An arginine sits midway along a strand of the target, an alanyl-tRNA synthetase sequence from Granulicella aggregans that may represent a single domain. Just before it, the chain turns through a small proline-serine loop. The starting antibody Fv grips this loop and runs its CDR-H3 alongside the strand.

The target sequence: MTDTRLTFTSQVTDIRLESRSGLAARWQIALEHTLFTSASSTGTLLAIAPSGARLEVPVLGVVEEDGTVWHIVDKPLTDGTEVTGTLAEFLA

The starting antibody: VH: EVQLVESGGGLVQPGGSLRLSCAASGFTLSDYVIHWVRQAPGKGLEWVASILSSIGRTSYADSVKGRFTISADTSKNTAYLQMNSLRAEDTAVYYCARFRPVTFNSPGTADRDYWGQGTLVTVSS VL: DIQMTQSPSSLSASVGDRVTITCRASQSDEYLVVAWYQQKPGKAPKLLIYSDSNLQSGVPSRFSGSRSGTDFTLTISSLQPEDFATYYCQQISLFSLPTFGQGTKVELK

Modelled complex:
């Protein structure tokens, strides 16, 4: 099977706490640009640190507010973090 | 096969400048973080700088910040270390390297580290 | 930044000895691992152990790595003549620049 999932590169521009349940927290992050939409709202973000270390962060959903797409994640990604986004759905 | 080859080392006076090259083959350089690591004679390894050229990310050790610039030319598949305002303590063998990738929250893939042979920079009056 | 304190700075051992080298990270982190490298004179470093305890392909099984909190250990279960070298730990994390320990020189007696 050929993987035809859409990918894009971006940078984190903002982060906010969505909720805290016990010790677990949910965060919402804004990106400089994104291919995630309400219709295609799940996938992953891959963060790459200066050390070369990588963190794969699931995108659990999105919230659109005043023209900003907020990506729901379970790991904080700070402002300025470079990411590669991959949508979960394959496009025809 | 993956290879990294450094060049450009030599003898330079304090305050001088030198540009090192790290020619990559067997992989696309812009897909990986490329590192410079140096080792002064008889001393340990010191991380110097890194670049991920696909996104323009550069980072530097405090000891070289403001004096050294890491860059890449993707058409030549080559990374560079421009060293300005050189000091005696910059005397070292300089390696370029591609470390084994570490990915948190995801299965890793089979890989390994790759290092060049090193190039000697001597800063002496 | 996270400092790696490596000990001992040198040791002498005989063929067949068990050798233990330790690194301590200055702070704990969920997204921090340690790699171990071997370096012989005049050569580039060579990866032995990645992500604390995983053996790199092609490295003899007498090498092993372990972690307890902020303490990381490289063990050579039965030292061989070719293991005369200097060993370095390196921390790799999401939140710090990668740093090396000071090195441990292993000399055959």
């Amino acid at each position: 099977m050929t993987d035809t999932r859409l990918t894009f590169t971006s940078q984190v521009t903002d982060i906010r706490l969505e909720s805290r349940s016990g010790l677990a927290a949910r965060w919402q992050i804004a990106l400089e640009h994104t291919l995630f939409t309400s219709a295609s709202s799940t996938g992953t973000l891959l963060a790459i640190a200066p050390s070369g270390a990588r963190l794969e962060v699931p995108v659990l959903g999105v919230v659109e507010e005043d023209g900003t797409v907020w990506h729901i994640v379970d790991k904080p990604l700070t402002d300025g973090t470079e990411v590669t986004g991959t949508l979960a759905e394959f496009l025809a | 096969e993956v290879q990294l080859v450094e060049s450009g080392g030599g003898l330079v006076q304090p305050g001088g400048s030198l540009r090192l090259s790290c020619a990559a083959s067997g992989f696309t350089l812009s897909d990986y973080v490329i590192h410079w690591v140096r080792q002064a004679p008889g001393k340990g390894l010191e991380w110097v700088a890194s670049i991920l050229s696909s996104i323009g990310r550069t980072s530097y050790a405090d000891s070289v910040k403001g004096r050294f610039t890491i860059s890449a030319d993707t058409s030549k598949n080559t990374a560079y270390l421009q060293m300005n305002s050189l000091r005696a303590e910059d005397t070292a063998v300089y390696y370029c390297a591609r470390f084994r990738p570490v990915t948190f929250n995801s299965p890793g893939t089979a890989d390994r580290d790759y290092w060049g042979q090193g190039t000697l920079v001597t800063v002496s009056s | 930044d996270i400092q790696m304190t490596q000990s001992p700075s040198s040791l002498s051992a005989s063929v067949g000895d068990r050798v233990t080298i330790t690194c301590r990270a200055s702070q704990s982190d969920e997204y921090l691992v340690v790699a171990w490298y071997q370096q012989k004179p005049g050569k580039a470093p060579k990866l032995l152990i990645y992500s604390d305890s995983n053996l790199q392909s092609g490295v003899p099984s007498r090498f092993s790595g372990s972690r307890s909190g902020t303490d990381f250990t490289l063990t050579i279960s039965s030292l061989q003549p070719e293991d005369f070298a200097t060993y370095y730990c390196q921390q790799i994390s999401l939140f710090s620049l990668p740093t090396f320990g000071q090195g441990t020189k292993v000399e055959l007696k």

Nothing here comes from a binding experiment: every structure and outcome is computed. Residues are numbered sequentially along each chain, not by an antibody numbering scheme. Each mutant is built on and compared with the parent, the best design so far.

## Mutant 1: heavy-chain V33H + A110L

Heavy-chain Val33, in CDR-H1, rests against target Gly52, while Ala110 in CDR-H3 has no stable contact. The mutant is predicted to bind better and becomes the parent.

His33 keeps the Gly52 contact and adds a hydrogen bond to the backbone of target Ala49, which valine's side chain cannot do. Leu110 stays off the target. Elsewhere, heavy-chain Phe104 gains target Ala53, and heavy-chain Ile55 loses target Glu82. The hydrogen bond is a plausible explanation, but the two mutations are not separated.

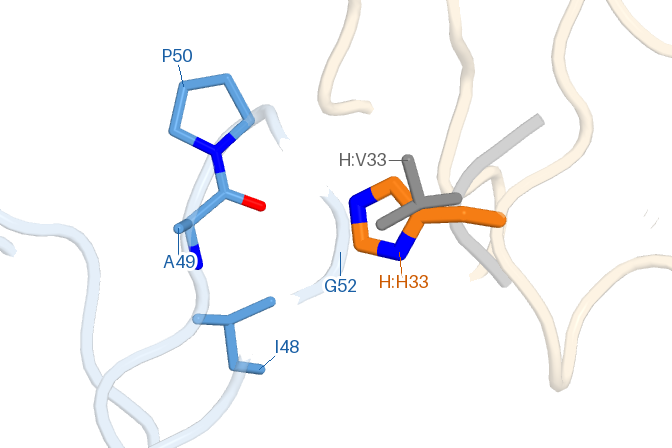
Heavy-chain V33H beside target Ala49, Pro50 and Gly52, with the old side chain in gray, the new one in orange and the target in blue. Throughout, dashed lines are the polar contacts of just the one model drawn; the text goes by what most predictions agree on, which may be fewer bonds.

## Mutant 2: heavy-chain P101S

Heavy-chain Pro101 lies in CDR-H3 without a steady hold on the target. Predicted binding is unchanged, so the parent stays.

Serine makes no contact either, and heavy-chain Leu52 slips off target Ile48. The loop apparently manages without proline's rigidity.

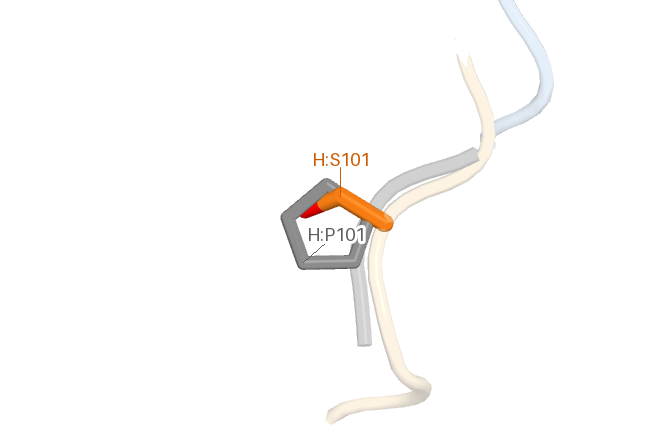
Heavy-chain P101S, with no target residue near enough to draw.

## Mutant 3: heavy-chain T103D

Heavy-chain Thr103, in CDR-H3, lies against target Arg54. With aspartate here, predicted affinity increases, and T103D is carried forward.

Asp103 also leans on Arg54, though without a salt bridge. Heavy-chain Asn105 gains packing against target Glu56, and light-chain Phe95 against target Leu77. This single mutation earns the credit, probably because a short, negatively charged side chain suits the space beside the positive arginine.

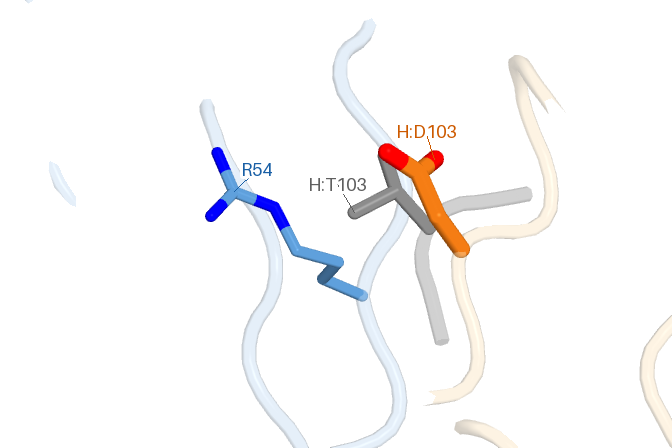
Heavy-chain T103D next to target Arg54.

## Mutant 4: heavy-chain V102L + light-chain L94E

Heavy-chain Val102 touches target Ala53 and pairs its backbone with that of Arg54. Light-chain Leu94, in CDR-L3, nestles against target Ala47, Arg54 and Leu55. The mutant is predicted to bind far worse and is dropped.

The model finds no reliable placement for the antibody, so there are no new contacts to read. Glutamate may bury a charge in a largely hydrophobic patch, or the longer leucine may disturb the backbone pairing. Either or both could be responsible.

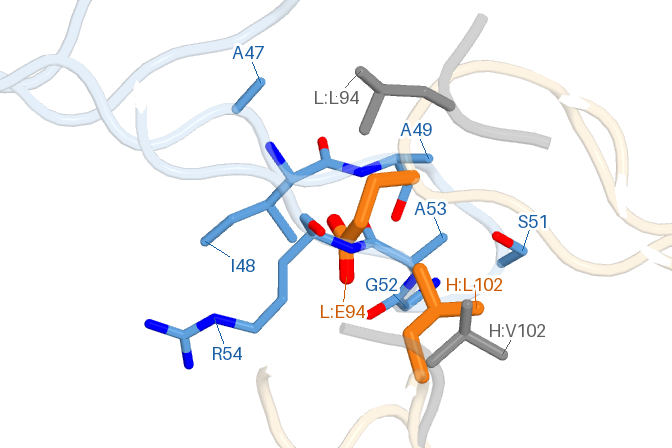
Light-chain L94E and heavy-chain V102L, laid onto the parent's pose near target Ala47, Ala53 and Arg54.

## Mutant 5: heavy-chain N105Q + light-chain L94M

Heavy-chain Asn105, in CDR-H3, contacts target Leu55 and Glu56 and hydrogen-bonds to the Glu56 backbone. Light-chain Leu94 covers target Ala47, Arg54 and Leu55. Predicted binding is reduced, and neither mutation is kept.

Met94 holds leucine's contacts and also reaches target Ala49 and Ala53. Gln105, however, retains only the packing on Glu56, and heavy-chain Phe104 loses target Leu55. Glutamine may be too long to place the backbone hydrogen bond, although methionine could share the blame.

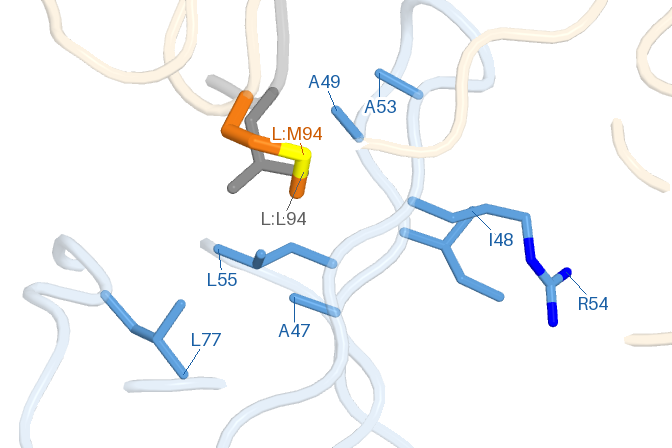
Light-chain L94M among target Ala47, Ala49, Ala53, Arg54 and Leu55.

## Mutant 6: heavy-chain R57S + light-chain I92V

Heavy-chain Arg57, in CDR-H2, forms a salt bridge with target Glu82 and a hydrogen bond to the backbone of target Ile48. Light-chain Ile92 only grazes target Ser51 and Ala53. Predicted affinity holds level, and the parent remains.

Ser57 replaces arginine's interactions with a hydrogen bond to Glu82, while Val92 grazes the same residues as before. Heavy-chain His35 loses its bond to the target Ser51 backbone. The salt bridge seems dispensable, perhaps because water competes for both charges.

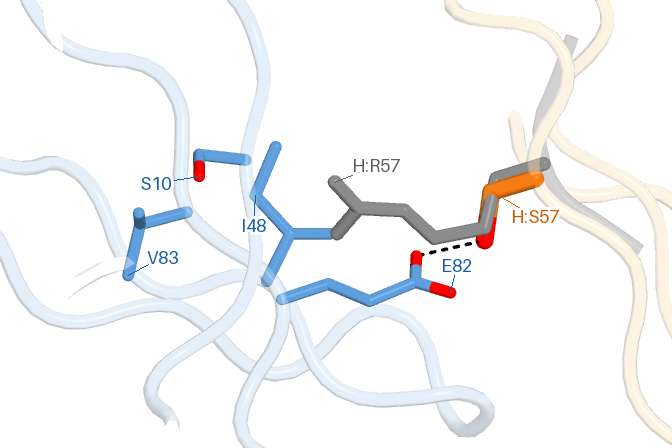
Heavy-chain R57S near target Ile48 and Glu82.

## Mutant 7: heavy-chain I55L + F99Q

Heavy-chain Ile55, in CDR-H2, brushes target Ile48 and Thr84, and Phe99 in CDR-H3 brushes target Ser51. The mutant is predicted to bind about as well as the parent and is not adopted.

Leu55 makes the same faint contacts, Gln99 makes none that last, and heavy-chain Arg57 loses its bond to target Ile48. Both mutated positions appear too peripheral to matter much.

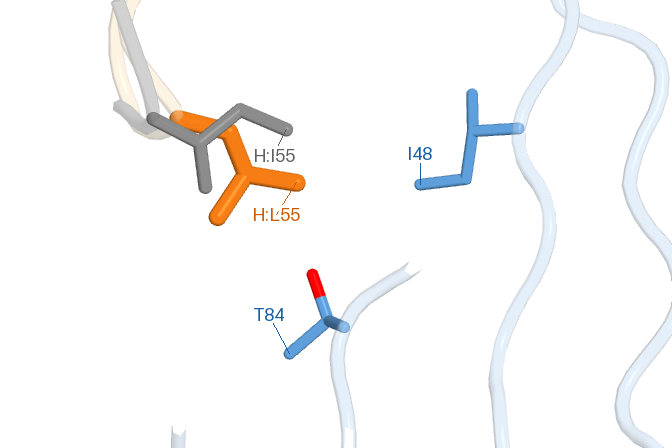
Heavy-chain I55L beside target Ile48 and Thr84.

## Mutant 8: heavy-chain R100N + light-chain E30I

Neither heavy-chain Arg100, in CDR-H3, nor light-chain Glu30, in CDR-L1, has a lasting target contact. Predicted binding is improved, and this mutant takes over as parent.

Ile30 now lies against target Pro76. Its light-chain neighbor Tyr31 joins in, packing on Pro76 and hydrogen-bonding to its backbone. Asn100 stays clear of the target, and heavy-chain Asn105 loses target Leu55. A hydrophobic side chain should suit the proline ring better than glutamate does, but removing Arg100 may also help indirectly.

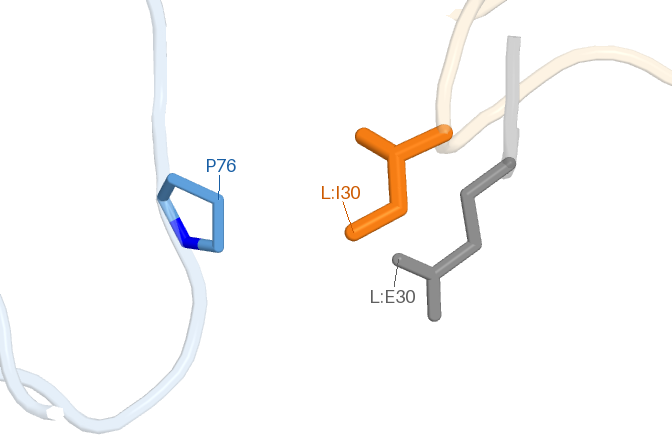
Light-chain E30I next to target Pro76.

## Mutant 9: heavy-chain D103E + light-chain L97F

Heavy-chain Asp103 sits against target Arg54, and light-chain Leu97, in CDR-L3, against target Pro50. Predicted affinity decreases, so both mutations are discarded.

Glu103 reaches far enough to form a salt bridge with Arg54, and Phe97 still contacts Pro50. Heavy-chain Asn105 gains a hydrogen bond to target Lys75 but stops packing on Glu56. The longer acid may shift CDR-H3, or the aromatic ring may fit poorly. Either way, a new salt bridge does not guarantee a better design.

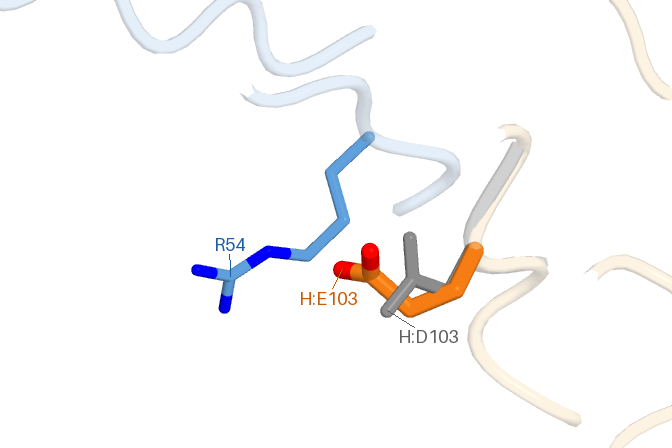
Heavy-chain D103E beside target Arg54.

## Mutant 10: heavy-chain I55L

In the current parent, heavy-chain Ile55 has no consistent target contact. Leucine alone leaves predicted binding unchanged and is not kept.

Leu55 just skims target Ile48, probably too lightly for its different branching to count.

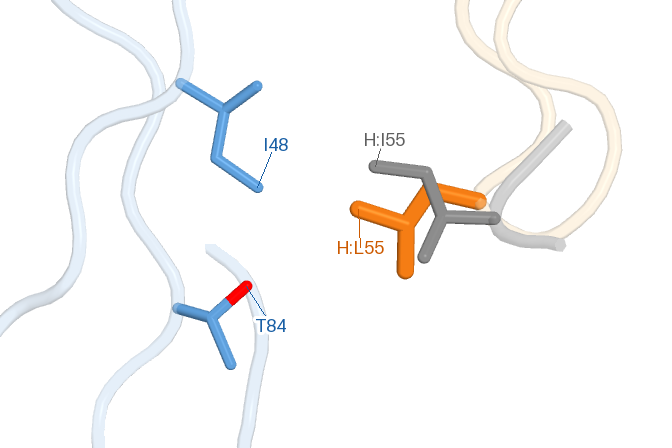
Heavy-chain I55L near target Ile48 and Thr84.

## Mutant 11: heavy-chain I55L + P101S

Heavy-chain Ile55 stands off the target, while Pro101 now lightly touches target Gly52. Predicted affinity is much the same, and the parent stays.

Leu55 brushes target Ile48 and Thr84, and Ser101 loses touch with Gly52. Only marginal contacts are traded.

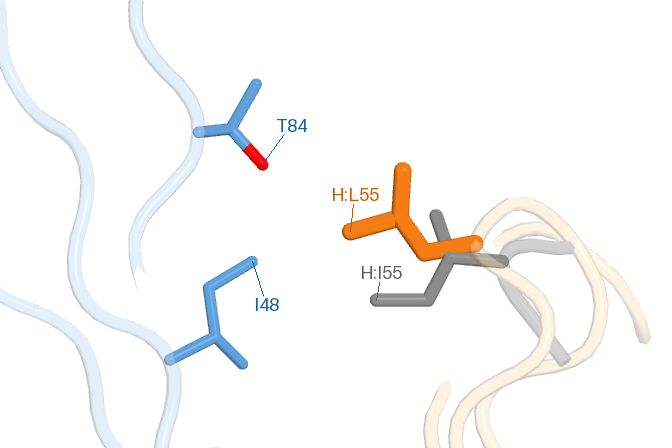
Heavy-chain I55L with target Ile48 and Thr84.

## Mutant 12: heavy-chain S30G + P101S

Heavy-chain Ser30, in CDR-H1, makes no steady contact, and Pro101 grazes target Gly52. This pair is predicted to bind no better or worse, and is set aside.

Neither new residue engages the target. Both mutations allow more backbone freedom, at no apparent cost.

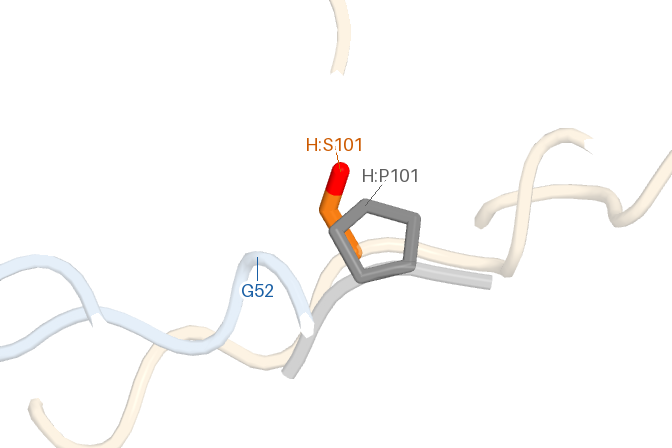
Heavy-chain P101S near target Gly52.

## Mutant 13: heavy-chain H33V + light-chain I30V

Heavy-chain His33 hydrogen-bonds to the target Ala49 backbone and touches Gly52, while light-chain Ile30 rests on target Pro76. Predicted binding is essentially unchanged, so the parent keeps both.

Val33 retains Gly52 but gives up the hydrogen bond, and Val30 falls short of Pro76. Losing both contacts so cheaply weakens the simple explanations for mutants 1 and 8. Those gains may owe something to A110L, R100N or the removal of light-chain Glu30, and the contacts do not settle it.

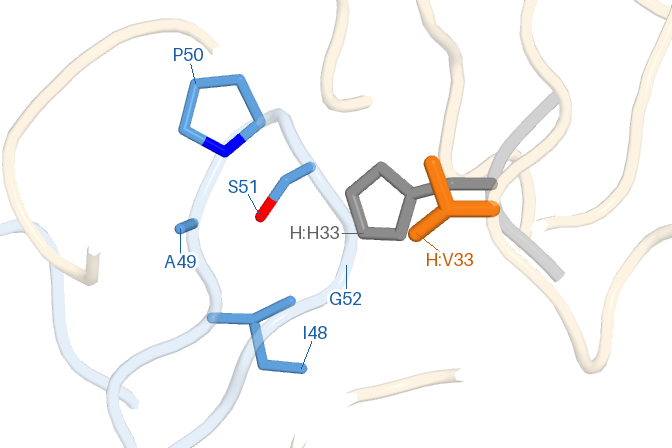
Heavy-chain H33V beside target Ala49, Pro50 and Gly52.

## Mutant 14: heavy-chain P101S

Heavy-chain Pro101, with its glancing contact on target Gly52, is now mutated alone in this parent. Predicted affinity does not shift appreciably, and proline stays.

Ser101 again sits clear of the target, suggesting that the Gly52 contact adds little.

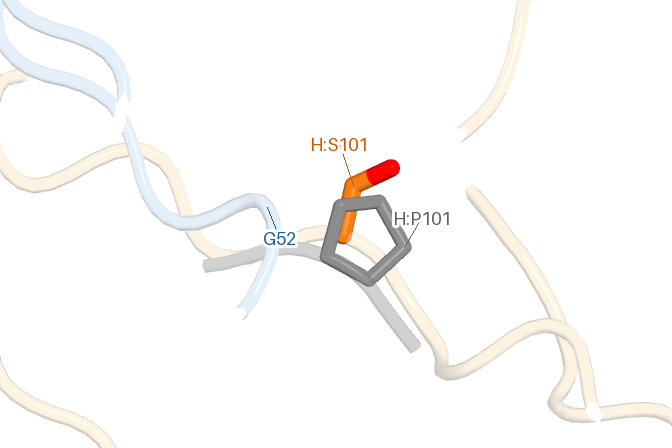
Heavy-chain P101S with target Gly52.

## Mutant 15: heavy-chain F99L

Heavy-chain Phe99 only just reaches target Ser51. The mutant is predicted to bind like the parent, which is retained.

Leucine loses that contact, as glutamine does in mutant 7. The aromatic ring seems unnecessary here.

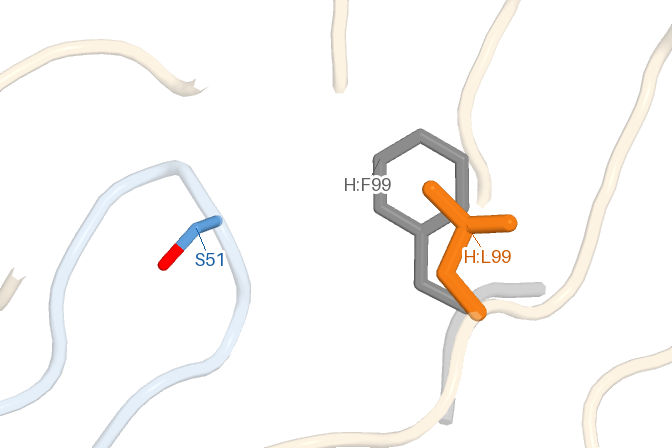
Heavy-chain F99L near target Ser51.

## Mutant 16: heavy-chain D111N

Heavy-chain Asp111, late in CDR-H3, has no stable partner on the target. Predicted binding is unaffected, and the mutation is not carried forward.

Asn111 has none either. Unlike Asp103, this charge is probably too remote to matter.

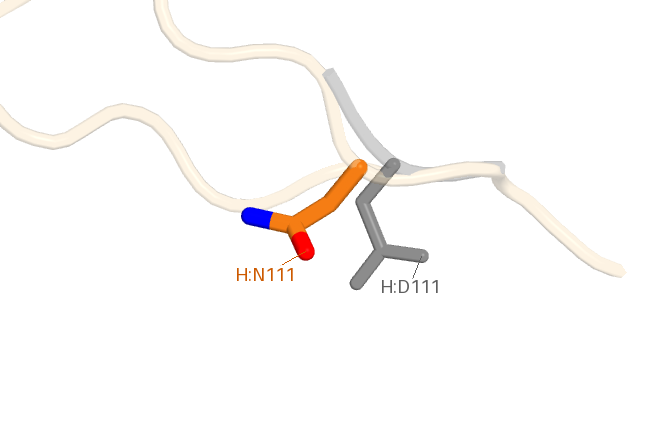
Heavy-chain D111N, with no target residue close enough to show.

## Mutant 17: heavy-chain N105D + light-chain F95L

Heavy-chain Asn105 packs against target Glu56 and hydrogen-bonds to its backbone. Light-chain Phe95, in CDR-L3, spans target Leu77, Thr78 and Thr81. The mutant is predicted to bind worse, and the parent stands.

Asp105 leaves Glu56 for a salt bridge with target Lys75. Aspartate lacks asparagine's amide donor and may be repelled by the glutamate. Leu95 touches target Gly80 and Thr81 but loses Leu77 and Thr78. Either loss could explain the result.

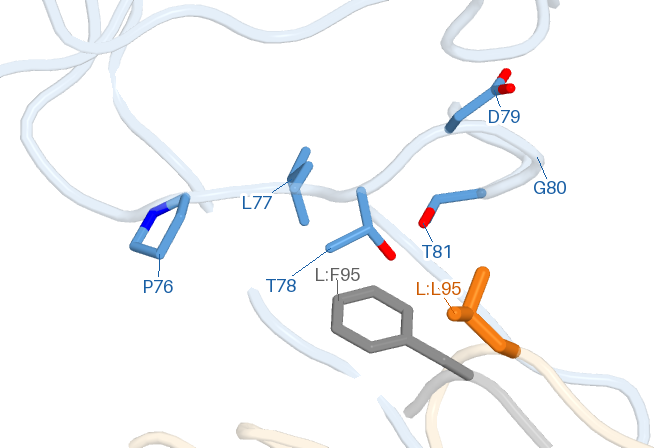
Light-chain F95L near target Leu77, Thr78, Gly80 and Thr81.

## What this target wants

The best design is mutant 8, carrying heavy-chain V33H + R100N + T103D + A110L and light-chain E30I. It is predicted to bind far better than the starting antibody, with a confidently modelled interface.

Its sequence: VH: EVQLVESGGGLVQPGGSLRLSCAASGFTLSDYHIHWVRQAPGKGLEWVASILSSIGRTSYADSVKGRFTISADTSKNTAYLQMNSLRAEDTAVYYCARFNPVDFNSPGTLDRDYWGQGTLVTVSS VL: DIQMTQSPSSLSASVGDRVTITCRASQSDIYLVVAWYQQKPGKAPKLLIYSDSNLQSGVPSRFSGSRSGTDFTLTISSLQPEDFATYYCQQISLFSLPTFGQGTKVELK

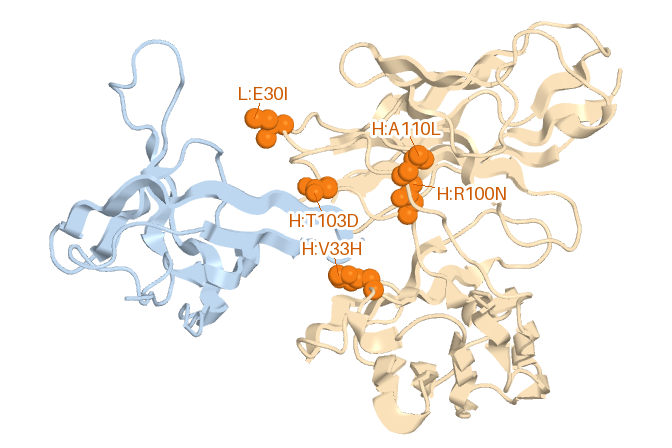
The final complex, with the target in pale blue, the antibody in pale orange and side chains that differ from the start as orange spheres.

The predictions favor a CDR-H3 that follows the target strand from Ala53 to Glu56. Heavy-chain Val102 and Phe104 pair their backbones with Arg54, and Asn105 bonds to the Glu56 backbone. A short acid at heavy-chain 103, beside Arg54, is the only gain traced to a single mutation.

Around that strand, the models favor hydrophobic light-chain residues: Leu94 over target Ala47 and Leu55, Phe95 over Leu77, Leu97 on Pro50 and Tyr31 on Pro76. Heavy-chain His35 and Ser50 hydrogen-bond to the backbone of the target's Pro50–Ser51 loop, though neither is mutated here. Heavy-chain 30, 33, 55, 57, 99, 101 and 111 and light-chain 92 tolerate the replacements tried, as does light-chain 30 with valine.

The predictions argue against charge at light-chain 94, extra bulk at heavy-chain 102 or 103 or light-chain 97, and replacing heavy-chain Asn105 or light-chain Phe95, although each warning comes from paired mutations. They favor preserving the fit along the strand over reaching for extra salt bridges.